The target is a DinB-like domain-containing protein from Spirosoma: MTTESTDSTRYPIGLWQSQDAYTIAEIRQLVDQIGTLPDAYALVLTDISAVDLSRQYRPDSWTIQQLVHHVADTHMLHFMRLKNALTAPNTTGVMADVNAWAALSEGQYAPISDSLTLLKGIHQRIAFLVGTLRPDQLAITYYHPGRQRDLTLAQALSVIVWHAEHHLAHIRLALQTD

The starting design is a 63-residue minibinder: MSEFTPAEQAILAALERRIEALMREAEARGELRQDDDPDAVPRPVANMATLIHQVKKYFRSLR

The two are predicted to dock like this:
Amino acid sequence: MTTESTDSTRYPIGLWQSQDAYTIAEIRQLVDQIGTLPDAYALVLTDISAVDLSRQYRPDSWTIQQLVHHVADTHMLHFMRLKNALTAPNTTGVMADVNAWAALSEGQYAPISDSLTLLKGIHQRIAFLVGTLRPDQLAITYYHPGRQRDLTLAQALSVIVWHAEHHLAHIRLALQTD
Amino acid sequence: MSEFTPAEQAILAALERRIEALMREAEARGELRQDDDPDAVPRPVANMATLIHQVKKYFRSLR
């Protein structure tokens, strides 16, 4: 076992790395990435066929279609967590059963165009919100039950960027699989 | 010096063993971090994590 991700198919960009403090430049970079990531999704998924939407990046994984809906859904949750933490002390992050969500007929079969539109809208609102925060606000925390830890808003922003890149890498792998 | 009394530590340790067992059971069923998403945990795991967090908050409030 290595000190990095042990499976490049499961973790193609490695695991999310916790960082205790972020410089202003690092926050600006994360905000820029948030702003451009939905366009990267749209580009990779341009004119995708129904056959390609059903592709998986490994046996028994979600399909590309499920991955797109999952990222849009969970990033709505991330946005709500940011706003809840900013407006109320000591919040616990909203959780969803993402496996159950992906198994719904909507998660499996709905057109991805609506989720791509949603992702773009959510990311623009996240970028605006975080871009206006002071350093003391970026240090505010909320509890994430799925990760079993507190996250600062700066850490949550880095999770959002990592998560979008993580599943974009899965989509790319699925498109390359013969 | 621990922020929790020995009795509180014993309760928390038992809850932590329980969530670890729930995670192992979910992993054995292929339900833990499905599709390699670290946030993808079954409801019983998320509920136990929330419970542990609230118990810690309660113990801290007794100071």

The target's site has a histidine cluster (His70, His163, His167), flanked by Arg10, Tyr57, Arg58 and Trp62, a loop around Met95, and the stretch from Tyr143 to Gln148. The binder meets it with a loop and its second helix. All structures and outcomes here are computed predictions about the interface, not measurements. Each mutant is made from, and compared with, the best design so far.

What happens with Arg43Met, where the second helix's arginine only grazes target Met95, Ala96 and Asp97? The mutant is predicted to bind more tightly and is kept. Methionine settles against all three, probably because an uncharged, flexible chain suits that surface.

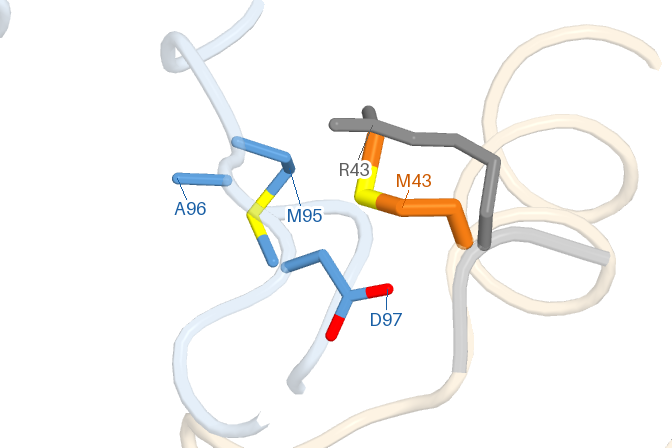
Arg43Met beside target Met95, Ala96 and Asp97, with the old side chain gray, the new one orange and target residues blue. Only one of the repeated predictions is pictured each time, with dashes for its possible hydrogen bonds; some don't hold up in repeat predictions, and the text doesn't count them.

How does Ile19His/Asp39Ile fare, when first-helix Ile19 brushes target Gln148 and loop Asp39 bonds to target His144 and Arg147? It ranks worse. His19 gains a hydrogen bond to Gln148, but Ile39 merely rests against His144, so the lost hydrogen bond and salt bridge may outweigh the gain.

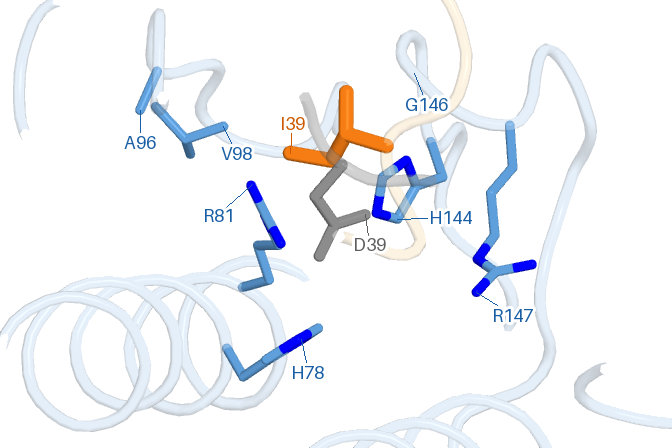
Asp39Ile near target His144 and Arg147.

In the second helix, Ala46 leans on target Met95 and Lys57 skims target Asn90, so what does Ala46Gly/Lys57Arg do? It is computed to be unfavorable. Arg57 hydrogen-bonds to Asn90's backbone, but glycine gives up most of the Met95 contact and may loosen the helix.

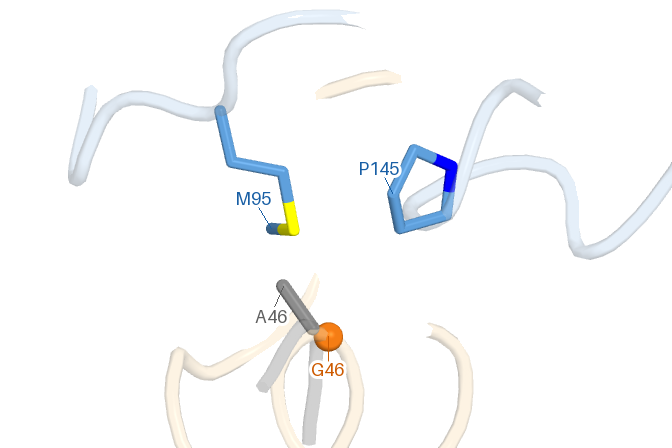
Ala46Gly near target Met95 and Pro145.

What about Ile19Val/Val41Thr/Thr50Ser, where loop Val41 touches target Gly146 and the other two lightly meet target Gln148 and the Pro145 region? This mutant comes out behind in the prediction. Thr41 hydrogen-bonds to Gly146's backbone and Ser50 sits against Pro145, so the contacts do not explain the loss.

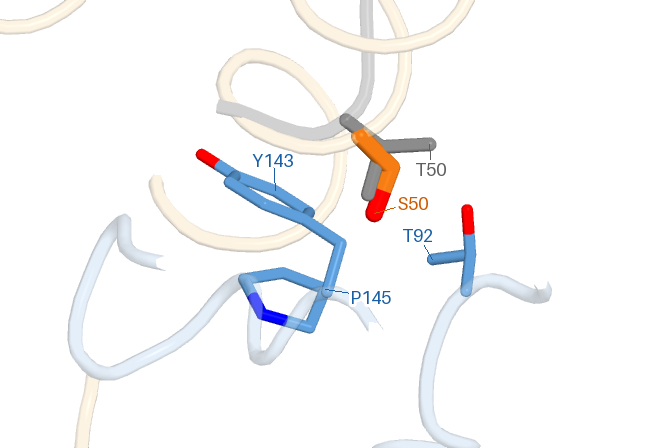
Thr50Ser with target Thr92, Tyr143 and Pro145.

First-helix Glu16 has no steady partner, while Asp39 holds target His144 and Arg147; what follows from Glu16Gln/Asp39Glu? The pair is predicted to improve binding and is carried forward. Gln16 hydrogen-bonds to target Gln148, while Glu39 keeps His144, touches target Thr74 and moves its salt bridge to target Arg81. Longer reach may help, though neither mutation is tested alone.

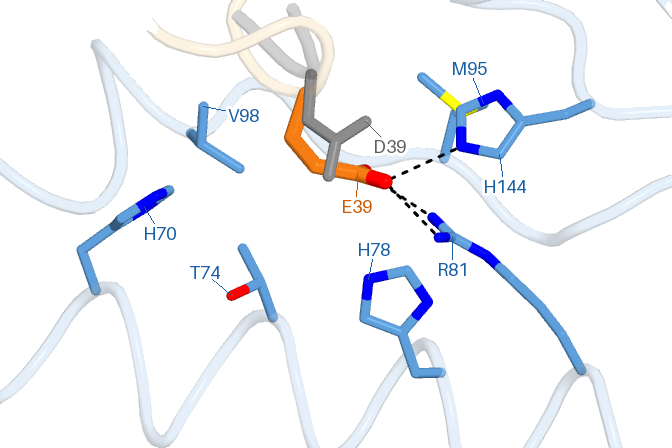
Asp39Glu among target Thr74, Arg81 and His144.

Loop Asp36 pairs with target Arg10 and Arg58, Pro38 lies against target Arg147 and Trp162, and second-helix His53 meets target Tyr143. Where does Asp36Glu/Pro38Trp/His53Val land? It ranks far worse. The binder shifts, Glu36 loses Arg10, and second-helix contacts thin, suggesting that the larger loop residues fit poorly.

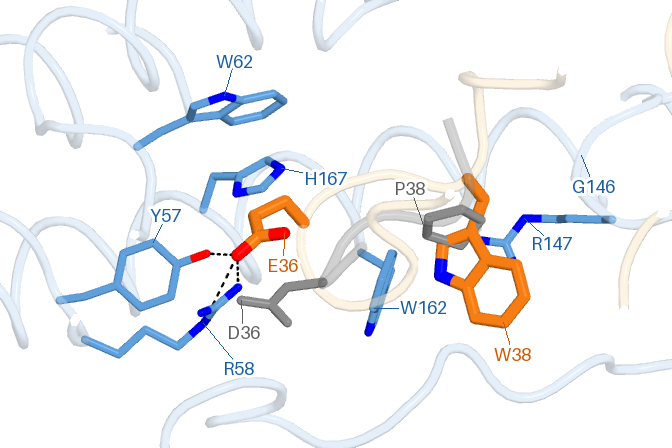
Asp36Glu and Pro38Trp near target Arg58, Arg147 and Trp162.

What does Gln34Phe/Asp37Phe do to a loop whose Gln34 hydrogen-bonds to the target backbone at Asp60 and Trp62, and whose Asp37 bonds to the histidine cluster? It is predicted to bind more weakly. Phe34 makes only glancing contact, and Phe37 lies against target His70 and Trp162, among others. Nonpolar rings probably cannot repay the lost hydrogen bonds.

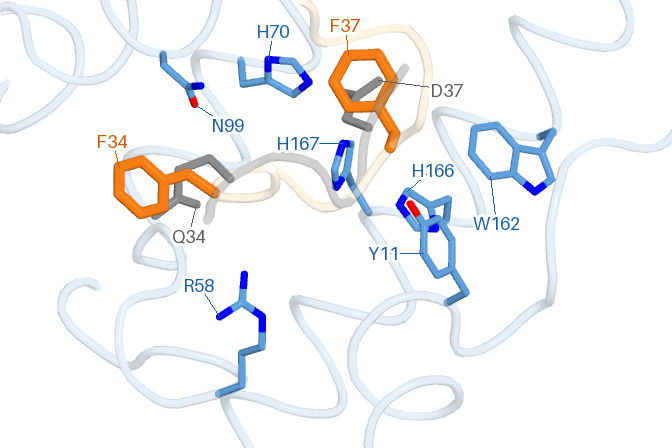
Gln34Phe and Asp37Phe near target His70, Asn99 and Trp162.

How about Gln34His/His53Arg, changing that same backbone-binding glutamine and the histidine against target Tyr143? It ranks about the same and is not kept. His34 loses the hydrogen bonds while Arg53 adds a salt bridge to target Asp150, so the effects may cancel.

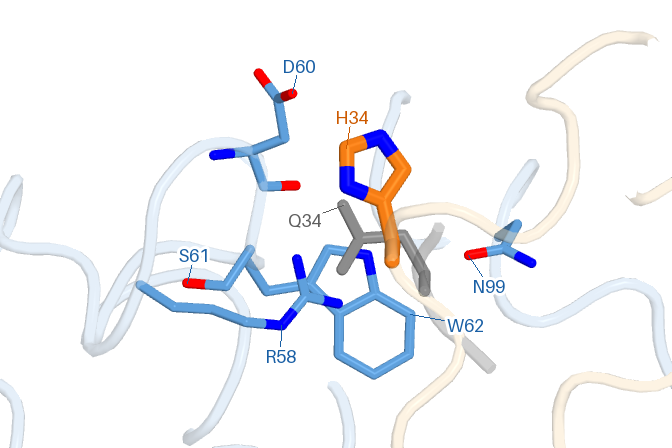
Gln34His beside target Asp60, Trp62 and Asn99.

With Asp37 at the histidine cluster and Lys57 just reaching target Asn90, what comes of Asp37Thr/Lys57Tyr? The prediction puts it behind. Tyr57 hydrogen-bonds to Asn90, but the binder moves and Thr37 touches target Trp162 instead of the histidines, again suggesting that the cluster prefers a carboxylate.

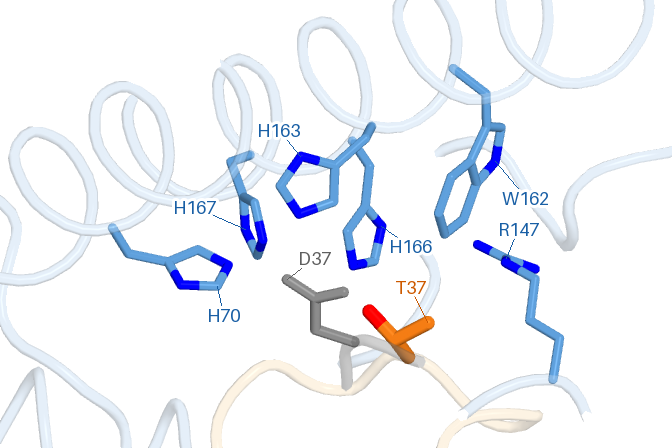
Asp37Thr with target His70, Trp162, His163 and His167.

What if Glu39Arg reverses the charge that faces target Arg81 and His144? This is predicted to impair binding. Arg39 loses both partners and lies near target Arg147, where like charges probably repel. Binder Asp37 also loses hydrogen bonds to the cluster.

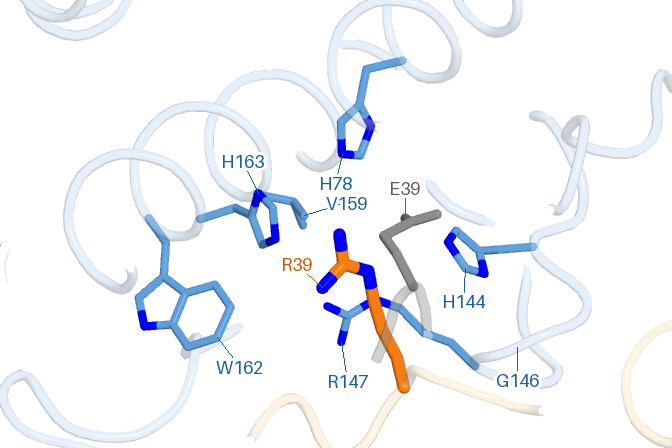
Glu39Arg near target His144 and Arg147, with the old binder laid onto the new pose.

Asp36 bridges to target Arg10 and Arg58, and Met43 covers target Ala96 and Asp97; how does Asp36Tyr/Met43Ala compare? It ranks worse. Tyr36 finds the target backbone at Asp60 and Trp62, and binder Asp35 takes over Arg58. Ala43 has no steady contact, a plausible cost, though either mutation could be responsible.

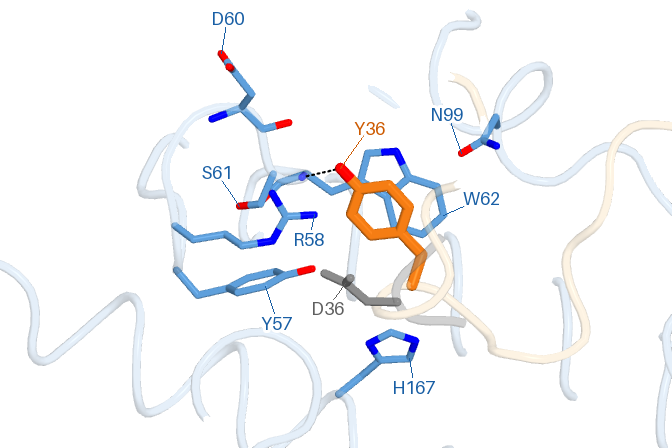
Asp36Tyr near target Tyr57, Arg58, Asp60 and Trp62.

What results from Ile19Pro/Glu39Ile, given Ile19's faint contact with target Gln148 and Glu39's bonds to target Arg81 and His144? The mutant is predicted to bind far more weakly. The binder repositions, and Ile39 touches only target Arg147. Proline may distort the first helix, compounding the lost salt bridge.

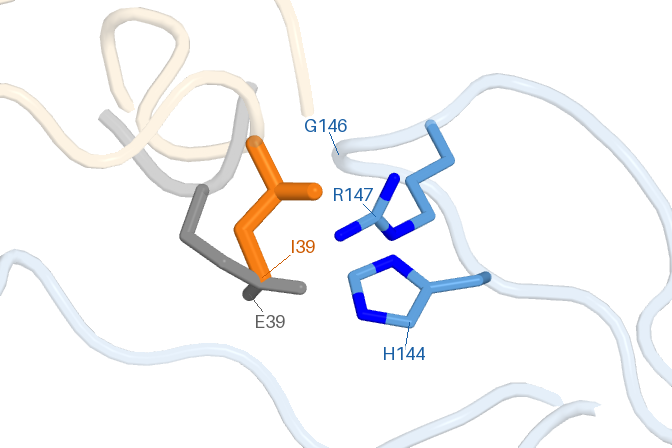
Glu39Ile near target His144 and Arg147, with the old binder laid onto the new pose.

Gln16 bonds to target Gln148, Pro38 meets target Arg147 and Trp162, and second-helix Ala49 rests on target Pro145 and Gln148. What does Gln16Met/Pro38Glu/Ala49Gly bring? It is computed to be strongly unfavorable. Glu38 gains a salt bridge to Arg147, but losing the Gln148 bond, the Trp162 contact and alanine's packing probably costs more.

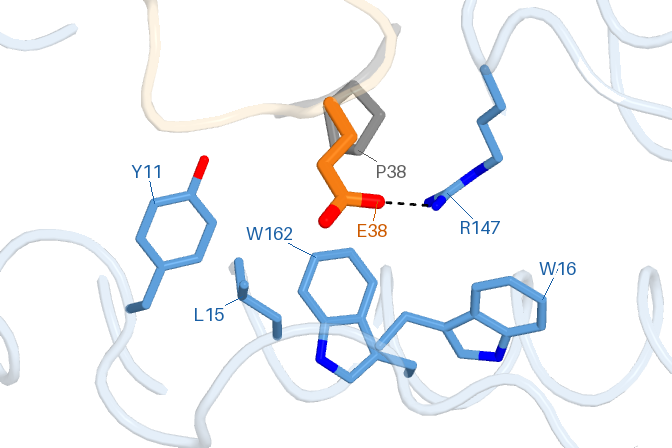
Pro38Glu beside target Arg147 and Trp162.

How does Asp36Asn turn out, removing the charge that pairs with target Arg10 and Arg58? Predicted binding is essentially unchanged, and the aspartate stays. Asn36 only brushes target Arg58 and His166, so salt bridges from this particular position appear dispensable.

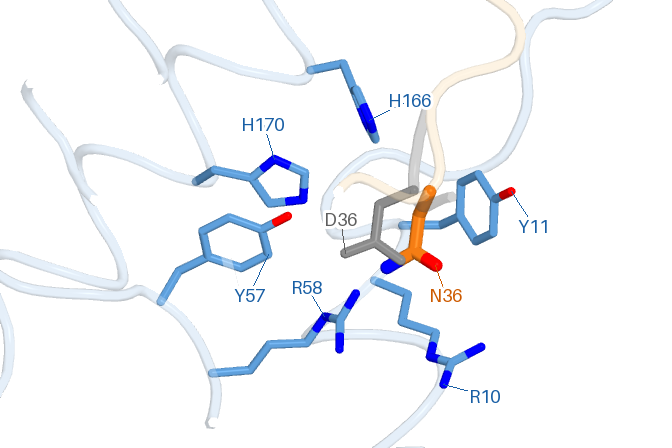
Asp36Asn with target Arg10, Arg58 and His166.

What of Arg33Tyr/Pro44Ala, when loop Arg33 bonds through its backbone to target Arg58 and second-helix Pro44 has no steady partner? It comes out ahead in the prediction and becomes the best design so far. Tyr33 hardly reaches target Gly146 and Ala44 makes no lasting contact, so direct contacts explain little. The benefit may be indirect, since binder Asp35 gains contacts with target Tyr57, Ser61 and Trp62.

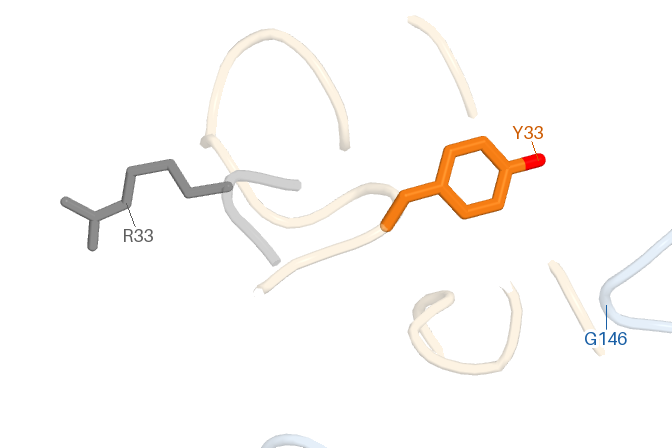
Arg33Tyr and target Gly146, with the old binder laid onto the new pose.

What happens when Pro38Gly removes the ring lying against target Arg147 and Trp162? The mutation is computed to be unfavorable. Glycine only skims the target, and lost packing or a looser loop may be the cost in this setting.

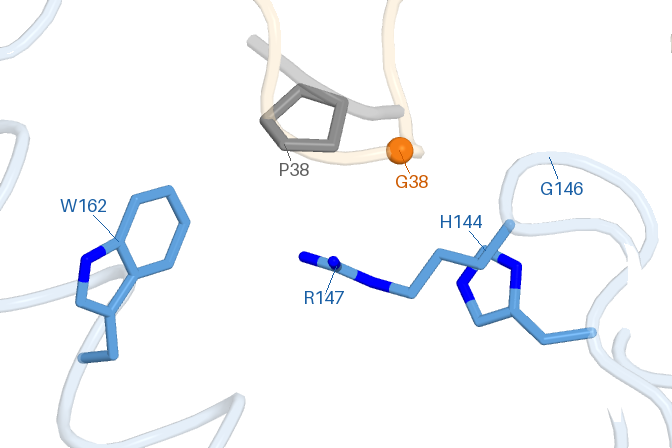
Pro38Gly near target Arg147 and Trp162.

How does Tyr33Arg/Pro38Gly/Thr50Ile fare, replacing that same proline, the tyrosine near target Gly146, and a threonine grazing target Thr92, Tyr143 and Pro145? It ranks better and is kept. Arg33 regains its backbone bond to target Arg58 and touches target Asp60, while Ile50 nestles against Thr92 and Pro145. Since Pro38Gly alone ranks worse, the other mutations probably offset it or change its effect.

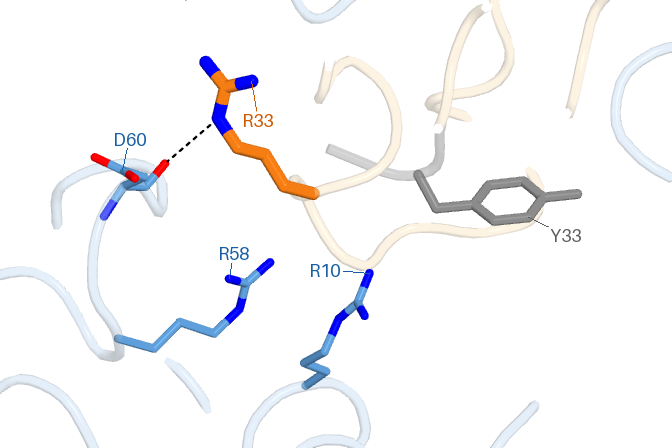
Tyr33Arg with target Arg10, Arg58 and Asp60, with the old binder laid onto the new pose.

That mutant is the overall best, ranking far better than the start, with a confidently predicted interface. It carries Glu16Gln/Pro38Gly/Asp39Glu/Arg43Met/Pro44Ala/Thr50Ile: MSEFTPAEQAILAALQRRIEALMREAEARGELRQDDDGEAVPMAVANMAILIHQVKKYFRSLR

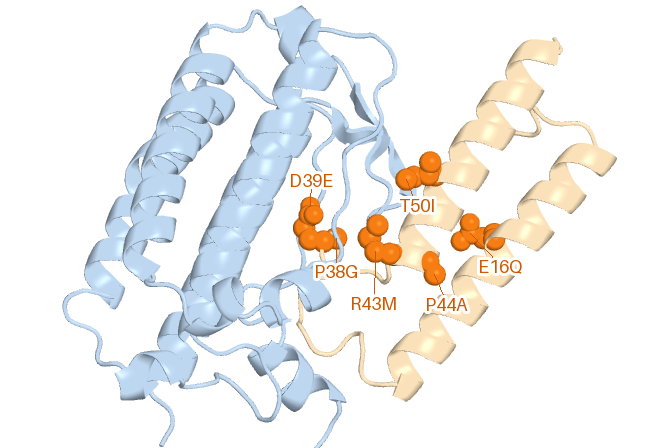
The final complex, with the target pale blue, the binder pale orange and side chains that differ from the start as orange spheres.

What, then, does this target want? The predictions favor an acidic binder loop facing its arginines and histidines. In the final model the aspartates trade partners: Asp35 takes target Arg10 and Arg58, Asp36 the histidine cluster, and Asp37 target Arg147, while Glu39 holds target Arg81 and His144. Binder Gln34 and Gln16 add hydrogen bonds to target Trp62 and Gln148.

Along the second helix, the predictions favor nonpolar side chains, with Met43 and Ala46 against the target's Met95 loop and Ala49 and Ile50 around target Pro145. They disfavor arginine at binder position 39. On evidence from combined mutations, they also disfavor isoleucine there, loss of Asp37, larger residues at 36 and 38, and new glycines or prolines within the helices.